The target was the arabinose operon regulatory protein from Actinomycetes.

Target sequence: MTGLAARAAVSPATLHRRFRAQLGTTPLGWLTERRVTLARRLLERGEERLDVVARTSGLGTTANLRTHFRRSTGLTPGEYRRRFTPVP

Starting nanobody binder, numbered sequentially along the chain: DVQLVESGGGLVQPGGSLRLSCAASGFISSIRLLGWFRQAPGKEREFIGAIHRLLGSTYYAVSEKGRFTISRDNSKNTLYLQMNSLRPEDTAVYYCAAANNIGAFVRLEPSEYWGQGTLVTVSS

Predicted complex (target, then binder):
Amino acid sequence: MTGLAARAAVSPATLHRRFRAQLGTTPLGWLTERRVTLARRLLERGEERLDVVARTSGLGTTANLRTHFRRSTGLTPGEYRRRFTPVP
Amino acid sequence: DVQLVESGGGLVQPGGSLRLSCAASGFISSIRLLGWFRQAPGKEREFIGAIHRLLGSTYYAVSEKGRFTISRDNSKNTLYLQMNSLRPEDTAVYYCAAANNIGAFVRLEPSEYWGQGTLVTVSS
């Protein structure tokens, strides 16, 4: 344990900066992006009920889904579904 | 400024495979997404897919159907497009582009940063 830590010693501030540099966001922002990614996949599979998308993705409400989805993707859930859902 | 340079295009037989590269350089720290487009002769530019440069999450156009795979190198400054089971319909100029969200790509909004393109010809 200590041998690996000594060779890779990194301050907490440096670790947080590397998290941002490598992932481009904060830990909370990363969680939100993961939830939006789950929402994207539900929409791509053809789920039409936004309340189901919100609950299943962990975004909770349709209001939260719409807000975070647009902030992250630049699209509404409906626009995303139309562009990224296979033609039946 | 950001510079994008595509490479790897060429002539390939139907059913073959090809891997395209896009090297991103310059002021890339502000760029979130790198993506691939193509434009066949006489057609509109078509979005293929994109990757978040730092997070690695991918986006694929509906028509992708699993033949194309987008990835990046360890530096996160080189974007790849692996194309398998190529068909004559895949003949096009392939472009790399940069944007800050996927909406900009799918609306075909102007990106300040486009490569010059690399030609892929699928023919026997």

All structures were computer models, and every effect on binding was predicted from them rather than measured.

## Mutant 1: Asn101Ser

Asn101Ser on the binder lowered predicted binding relative to the starting design, which served as the reference. Asn101, in CDR3, had packed against the target's Thr73, and with serine there the binder could not be placed reliably. Serine is also polar but shorter, so it may have lacked the reach for that contact.

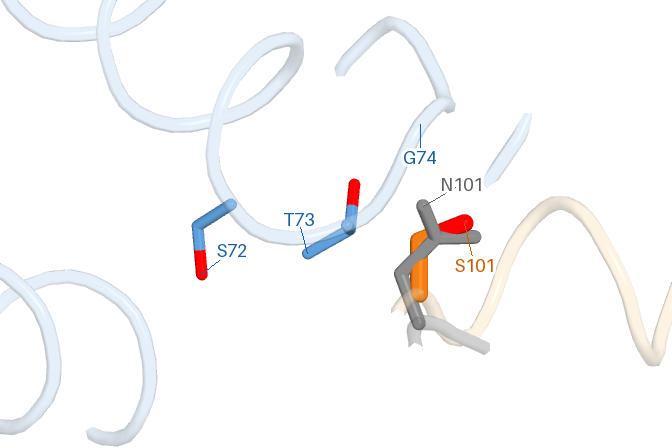
Asn101Ser, with the old side chain in gray, the new one in orange, and target residues Ser72, Thr73 and Gly74 in blue. In every panel, a dashed line is a polar contact in that particular model; the text counts only contacts that most of the models share.

## Mutant 2: Leu55Gly

The binder bearing Leu55Gly underperformed the reference in the predictions. Leu55, in CDR2, had rested against the target's Trp30 and Glu33, whereas the mutant had no well-defined binding position. Glycine leaves no side chain to cover a tryptophan ring and makes a loop more flexible, and either effect could have contributed.

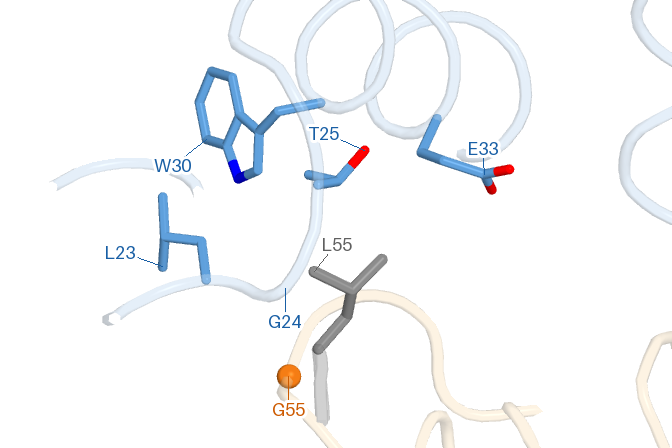
Leu55Gly, shown with target residues including Trp30 and Glu33.

## Mutant 3: Arg107Phe

Weaker binding to the target was computed for Arg107Phe. In the reference, this CDR3 arginine formed a hydrogen bond to the backbone of the target's Gly74 and a salt bridge with its Glu79. A phenylalanine side chain can supply neither, which may explain why the modelled complex became uncertain.

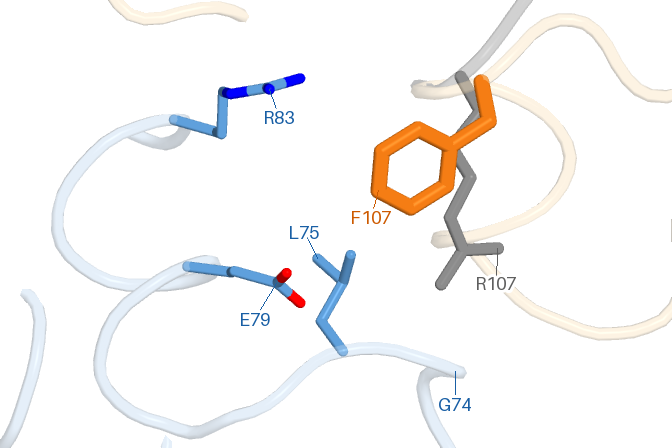
Arg107Phe, shown with target residues Gly74, Leu75, Glu79 and Arg83.

## Mutant 4: Arg107Val

With Arg107Val in the binder, the complex was expected to be less stable than the reference. Valine removed the charged group that had engaged the target's Gly74 and Glu79, and no dependable arrangement emerged. Since a small hydrophobic residue also fared poorly, bulk alone was unlikely to explain the phenylalanine result.

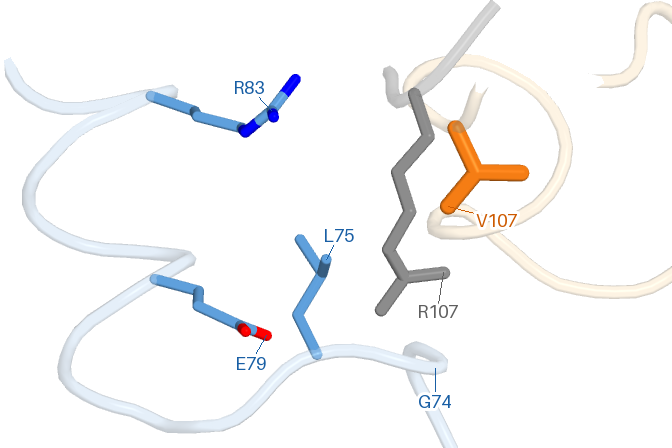
Arg107Val, shown with target residues Gly74, Leu75, Glu79 and Arg83.

## Mutant 5: Leu54Gln and Tyr59Asp

Introducing Leu54Gln and Tyr59Asp into CDR2 decreased the binder's predicted affinity. Leu54 had contacted the target's Leu23, while Tyr59 had lain against the target's Arg40, Tyr80 and Phe84. The mutant's placement was unresolved. Both substitutions traded packing surface for more polar groups, which are costly to bury, but their separate effects could not be distinguished.

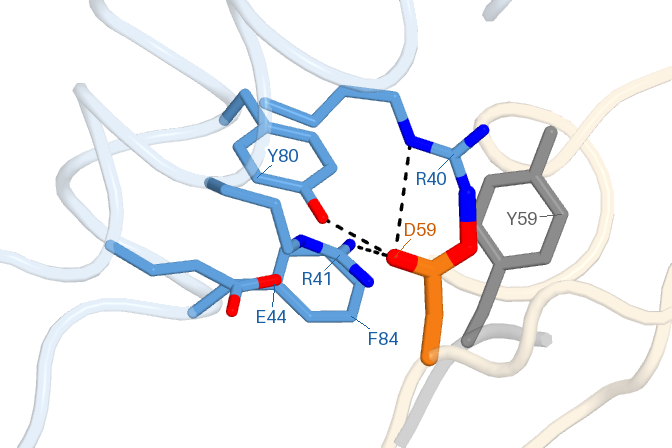
Tyr59Asp, shown with target residues including Arg40, Tyr80 and Phe84.

## Mutant 6: Tyr59Arg and Gly103Ala

Tyr59Arg with Gly103Ala brought predicted binding below the reference and left the binder's orientation in doubt. Arginine replaced an aromatic ring with a positive charge where the target's Arg40 might repel it. In CDR3, Gly103 had formed a backbone-to-backbone hydrogen bond with the target's Thr73, a close approach that even a methyl group might disturb. Either substitution could have been responsible.

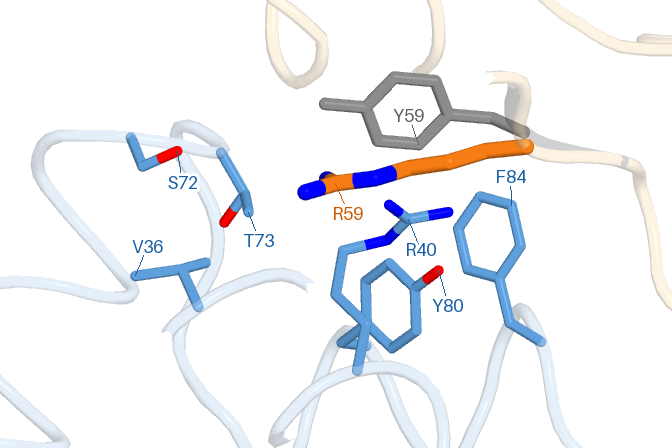
Tyr59Arg laid onto the reference pose, with target residues including Arg40, Tyr80 and Phe84.

## Mutant 7: Arg107Met

The binder carrying Arg107Met was predicted to underperform the reference, and it gave no trustworthy model of the complex. Methionine keeps much of arginine's length and flexibility but cannot reproduce its polar bonds to the target's Gly74 and Glu79. Together with the phenylalanine and valine mutants, this suggested that arginine's charged, hydrogen-bonding tip mattered.

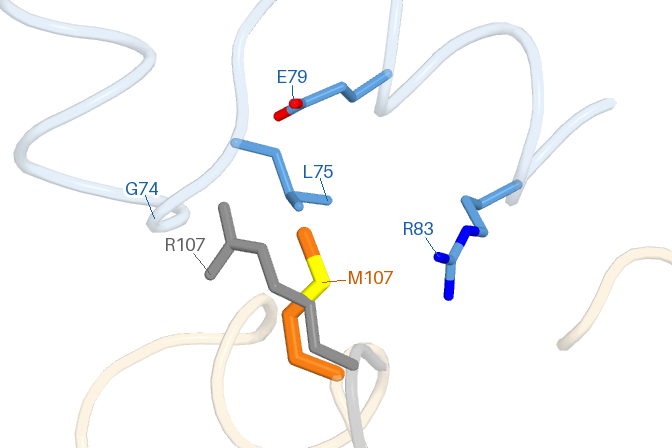
Arg107Met, shown with target residues Gly74, Leu75, Glu79 and Arg83.

## Mutant 8: Gly103Asn and Ser111Met

The calculation for Gly103Asn with Ser111Met gave weaker binding, with no clear docking geometry. Of these CDR3 residues, Gly103 had bonded to the backbone of the target's Thr73, while Ser111 had made no persistent contact. That made the glycine substitution the more natural suspect, although neither was tested alone.

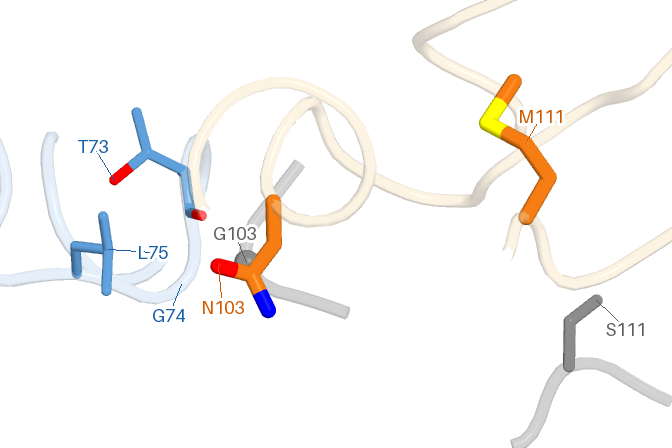
Gly103Asn and Ser111Met, shown with target residues Thr73, Gly74 and Leu75.

## Mutant 9: Leu55Phe and Asn100Pro

Once the binder acquired Leu55Phe and Asn100Pro, the complex was predicted to be more stable. Phe55 packed against the target's Trp30 and Glu33, as leucine had, and CDR3 position 100 made no lasting target contact before or after. The aromatic ring may have fitted the tryptophan better, or proline may have stiffened CDR3 in a useful shape. The credit could not be divided, and both substitutions were carried forward in the new reference.

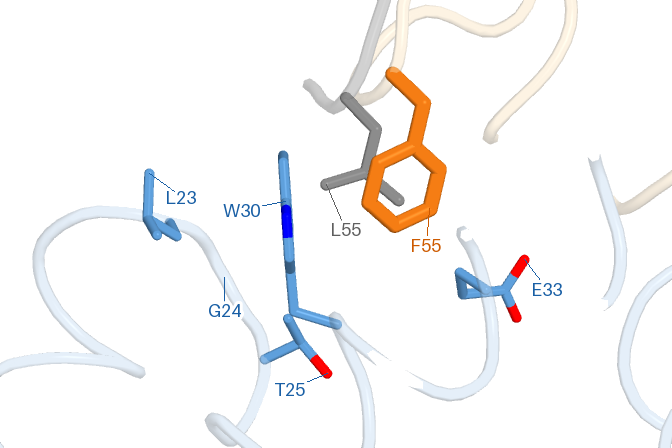
Leu55Phe, shown with target residues including Trp30 and Glu33.

## Mutant 10: Arg32Phe and Ile102Arg

Introducing Arg32Phe and Ile102Arg greatly decreased predicted affinity relative to the new reference. Arg32, in CDR1, had only grazed the target's Gly24, whereas Ile102, in CDR3, had nestled against the target's Thr73 and Phe84. The mutant could not be positioned with confidence. Forcing a charge into a hydrophobic contact was a plausible cause, though a contribution from Arg32Phe could not be excluded.

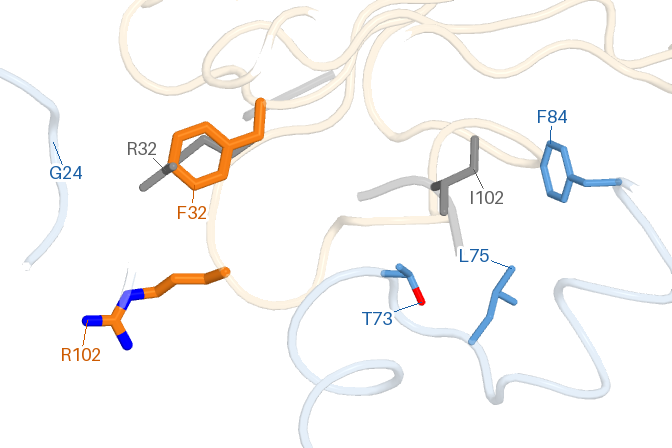
Ile102Arg and Arg32Phe laid onto the reference pose, with target residues Gly24, Thr73, Leu75 and Phe84.

## Mutant 11: Asn101Gly

Asn101Gly on the binder sent predicted binding far below the reference. It removed the side chain at a position that had leaned on the target's Thr73, and the binding mode became uncertain. As with serine, shortening this residue probably cost packing, and glycine may also have loosened CDR3.

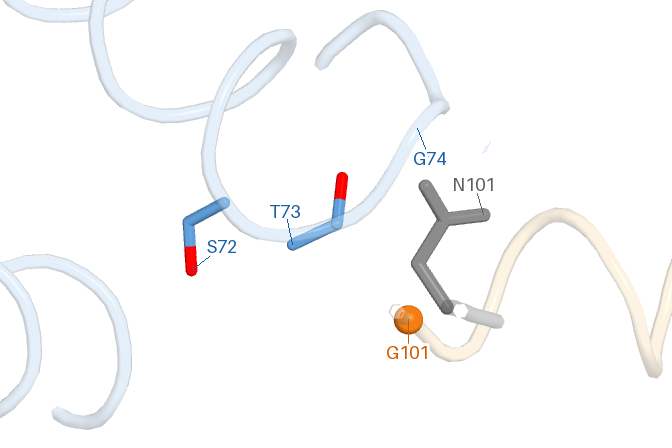
Asn101Gly, shown with target residues Ser72, Thr73 and Gly74.

## Mutant 12: Ile102Leu

The binder bearing Ile102Leu fell short of the reference in predicted binding. Isoleucine had fitted against the target's Thr73 and Phe84, but its isomer yielded no reliable complex. The two are similar in size and hydrophobicity and differ in where they branch, so this site appeared sensitive to shape.

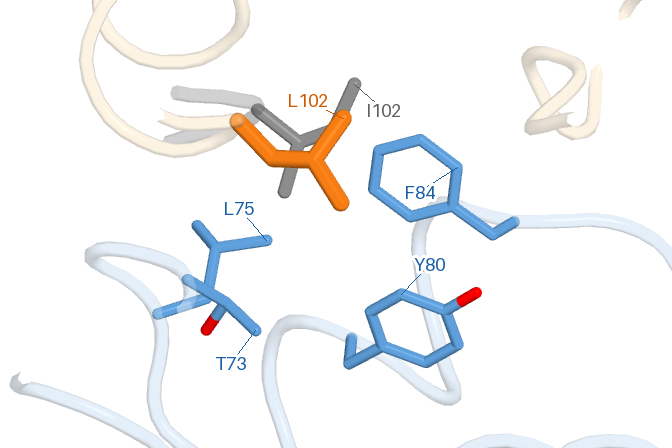
Ile102Leu, shown with target residues Thr73, Leu75, Tyr80 and Phe84.

## Mutant 13: Gly103Asp

Much weaker binding was computed for Gly103Asp. Here the glycine was changed alone, and its backbone bond with the target's Thr73 gave way to a poorly defined interface. Aspartate may have crowded the closely paired backbones, brought a charge into a confined space, or resisted a conformation that glycine adopts easily.

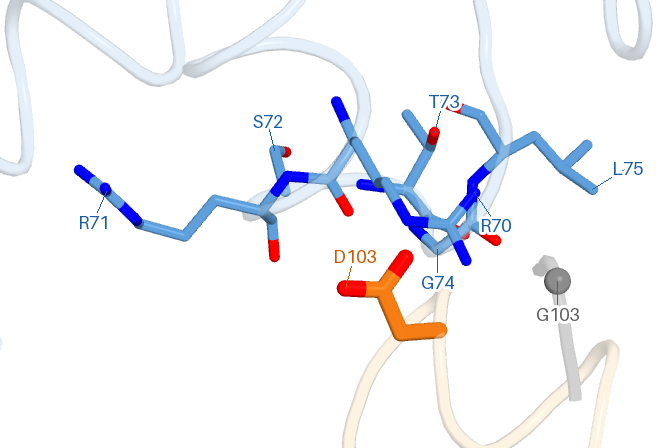
Gly103Asp laid onto the reference pose, with the target segment from Arg70 to Leu75.

## Mutant 14: Ile102Leu and Gly103Pro

With Ile102Leu and Gly103Pro in the binder, the complex was expected to be far less stable, and its geometry could not be settled. Both original residues had engaged the target's Thr73. Ile102Leu alone had been less damaging against the same reference, which suggested an added cost from proline. Its ring restricts the backbone and removes the amide hydrogen, either of which could upset backbone pairing.

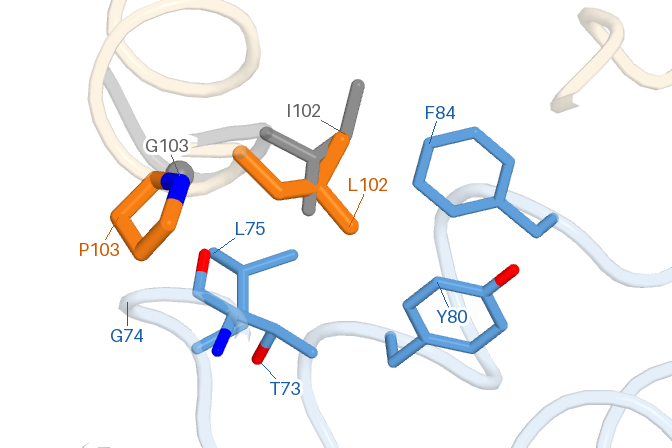
Ile102Leu and Gly103Pro laid onto the reference pose, with target residues including Thr73 and Phe84.

## Mutant 15: Phe55Ile

Introducing Phe55Ile into the binder increased its predicted affinity. Isoleucine kept the packing against the target's Trp30 and Glu33, and the binder's nearby Ser57 gained a hydrogen bond to the target's Arg40. An aromatic ring therefore seemed unnecessary at position 55, and the compact, branched side chain may have let CDR2 settle more favorably. This mutant, which retained Pro100, became the reference.

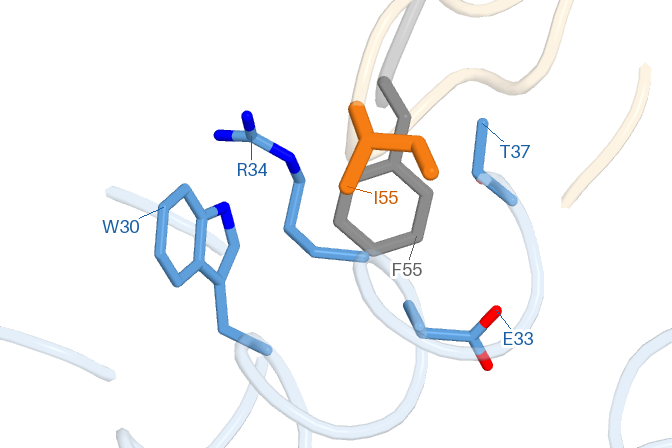
Phe55Ile, shown with target residues Trp30, Glu33, Arg34 and Thr37.

## Mutant 16: Leu54His and Gly103Val

Leu54His with Gly103Val sharply reduced predicted binding. In the reference, the binder's Leu54 lay against the target's Leu23, Thr25 and Trp30, and Gly103 still paired with the target's Thr73 backbone. No convincing placement was found for the mutant. The result matched the poor showing of other mutants lacking Gly103, although the more polar histidine could also have weakened CDR2 packing.

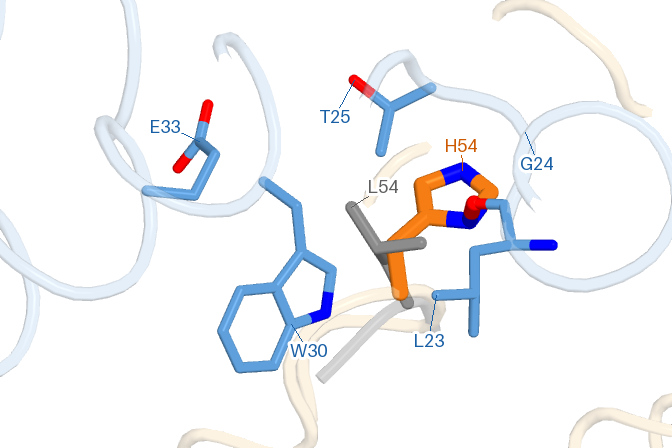
Leu54His, shown with target residues including Leu23, Thr25 and Trp30.

## Mutant 17: Glu112Ile

The binder bearing Glu112Ile was predicted to outperform the reference by a wide margin. Neither residue at this CDR3 position touched the target consistently, and elsewhere the binder's Val106 lost its packing against the target's Leu75, so the contacts did not explain the gain. An indirect effect on loop shape or overall charge was possible. Ile112 joined Ile55 and Pro100 in the new reference.

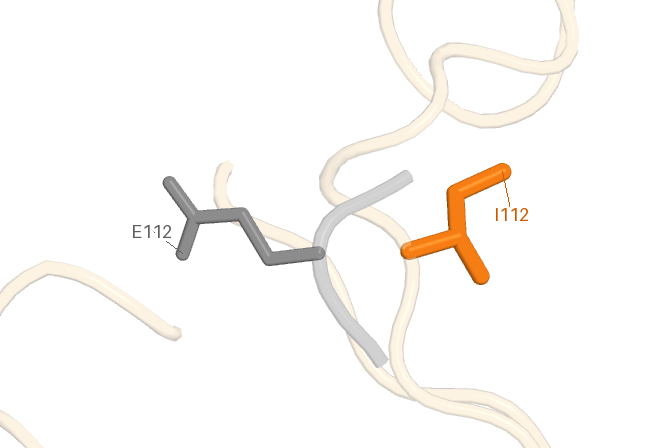
Glu112Ile, with no target residue close enough to be drawn.

## Mutant 18: Leu54Val and Asn101His

Essentially unaltered binding was computed for Leu54Val with Asn101His. The binder's Leu54 had by now packed only against the target's Thr25, and valine lightly brushed the target's Leu23, Thr25 and Trp30. His101 kept asparagine's contact with the target's Thr73 and extended to its Gly74. The substitutions may each have been neutral or may have offset one another, and neither was carried forward.

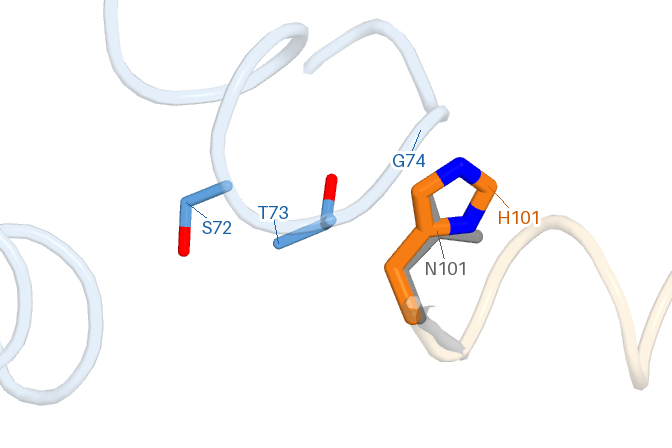
Asn101His, shown with target residues Ser72, Thr73 and Gly74.

## Mutant 19: Ser57Arg

With Ser57Arg in the binder, the complex was predicted to be much less stable. This CDR2 serine had packed against the target's Thr37 and hydrogen-bonded to both that residue and the target's Arg40. With arginine, the binder had no credible position on the target. The long side chain probably did not fit, and its charge may have been repelled by the target's Arg40 and Arg41.

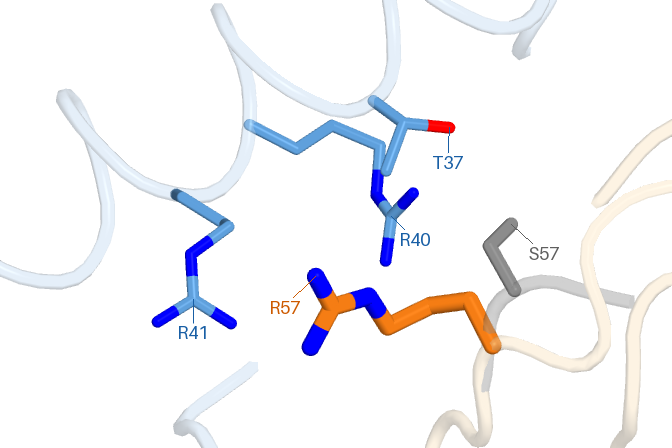
Ser57Arg, shown with target residues Thr37, Arg40 and Arg41.

## The final design and what the predictions favored

The best design of the series was mutant 17, which differed from the start by Leu55Ile, Asn100Pro and Glu112Ile. Its predicted binding was far better than that of the starting design, and its interface was modelled with confidence.

Final binder sequence: DVQLVESGGGLVQPGGSLRLSCAASGFISSIRLLGWFRQAPGKEREFIGAIHRLIGSTYYAVSEKGRFTISRDNSKNTLYLQMNSLRPEDTAVYYCAAAPNIGAFVRLEPSIYWGQGTLVTVSS

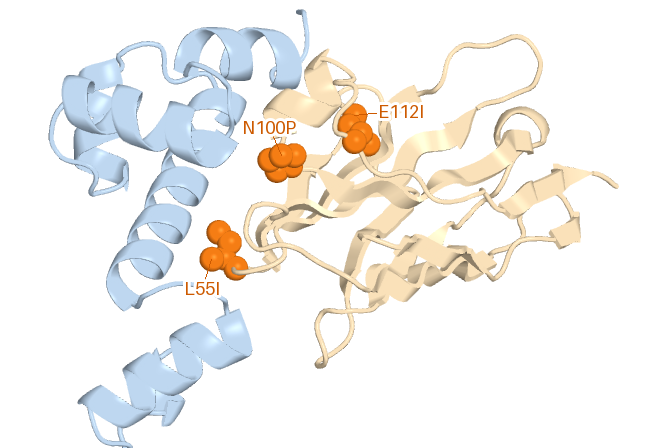
The whole final complex, with the target in pale blue, the binder in pale orange and the side chains that differ from the start as orange spheres.

The predictions favored a binder whose CDR3 fitted closely around the target's Thr73 and Gly74. That meant glycine at binder position 103 for backbone pairing, isoleucine at 102 against the target's Thr73 and Phe84, and arginine at 107 to bond with the target's Gly74 backbone. Binder position 101 suited asparagine, with histidine tolerated alongside Leu54Val. Away from direct contact, isoleucine was strongly preferred to glutamate at 112, while Pro100 was retained without being tested alone.

In CDR2, the predictions favored a hydrophobic residue at 55 against the target's Trp30 and Glu33, with isoleucine ahead of phenylalanine, and a small hydrogen-bonding serine at 57 facing the target's Thr37 and Arg40. The backbone of the binder's Thr58 bonded to the target's Arg40 and Arg41. The binder's aromatic Tyr59, replaced only in double mutants, joined its Phe47, Val62, Ile102 and Val106 in a largely hydrophobic cluster around the target's Phe84.

The predictions argued against adding a side chain at binder position 103, shortening 101, putting glycine at 55, making 107 hydrophobic, or placing a bulky positive residue at 57. Even a change of branching was disfavored at 102, and charged residues at 59 or 102 looked unpromising, though that evidence came only from paired substitutions.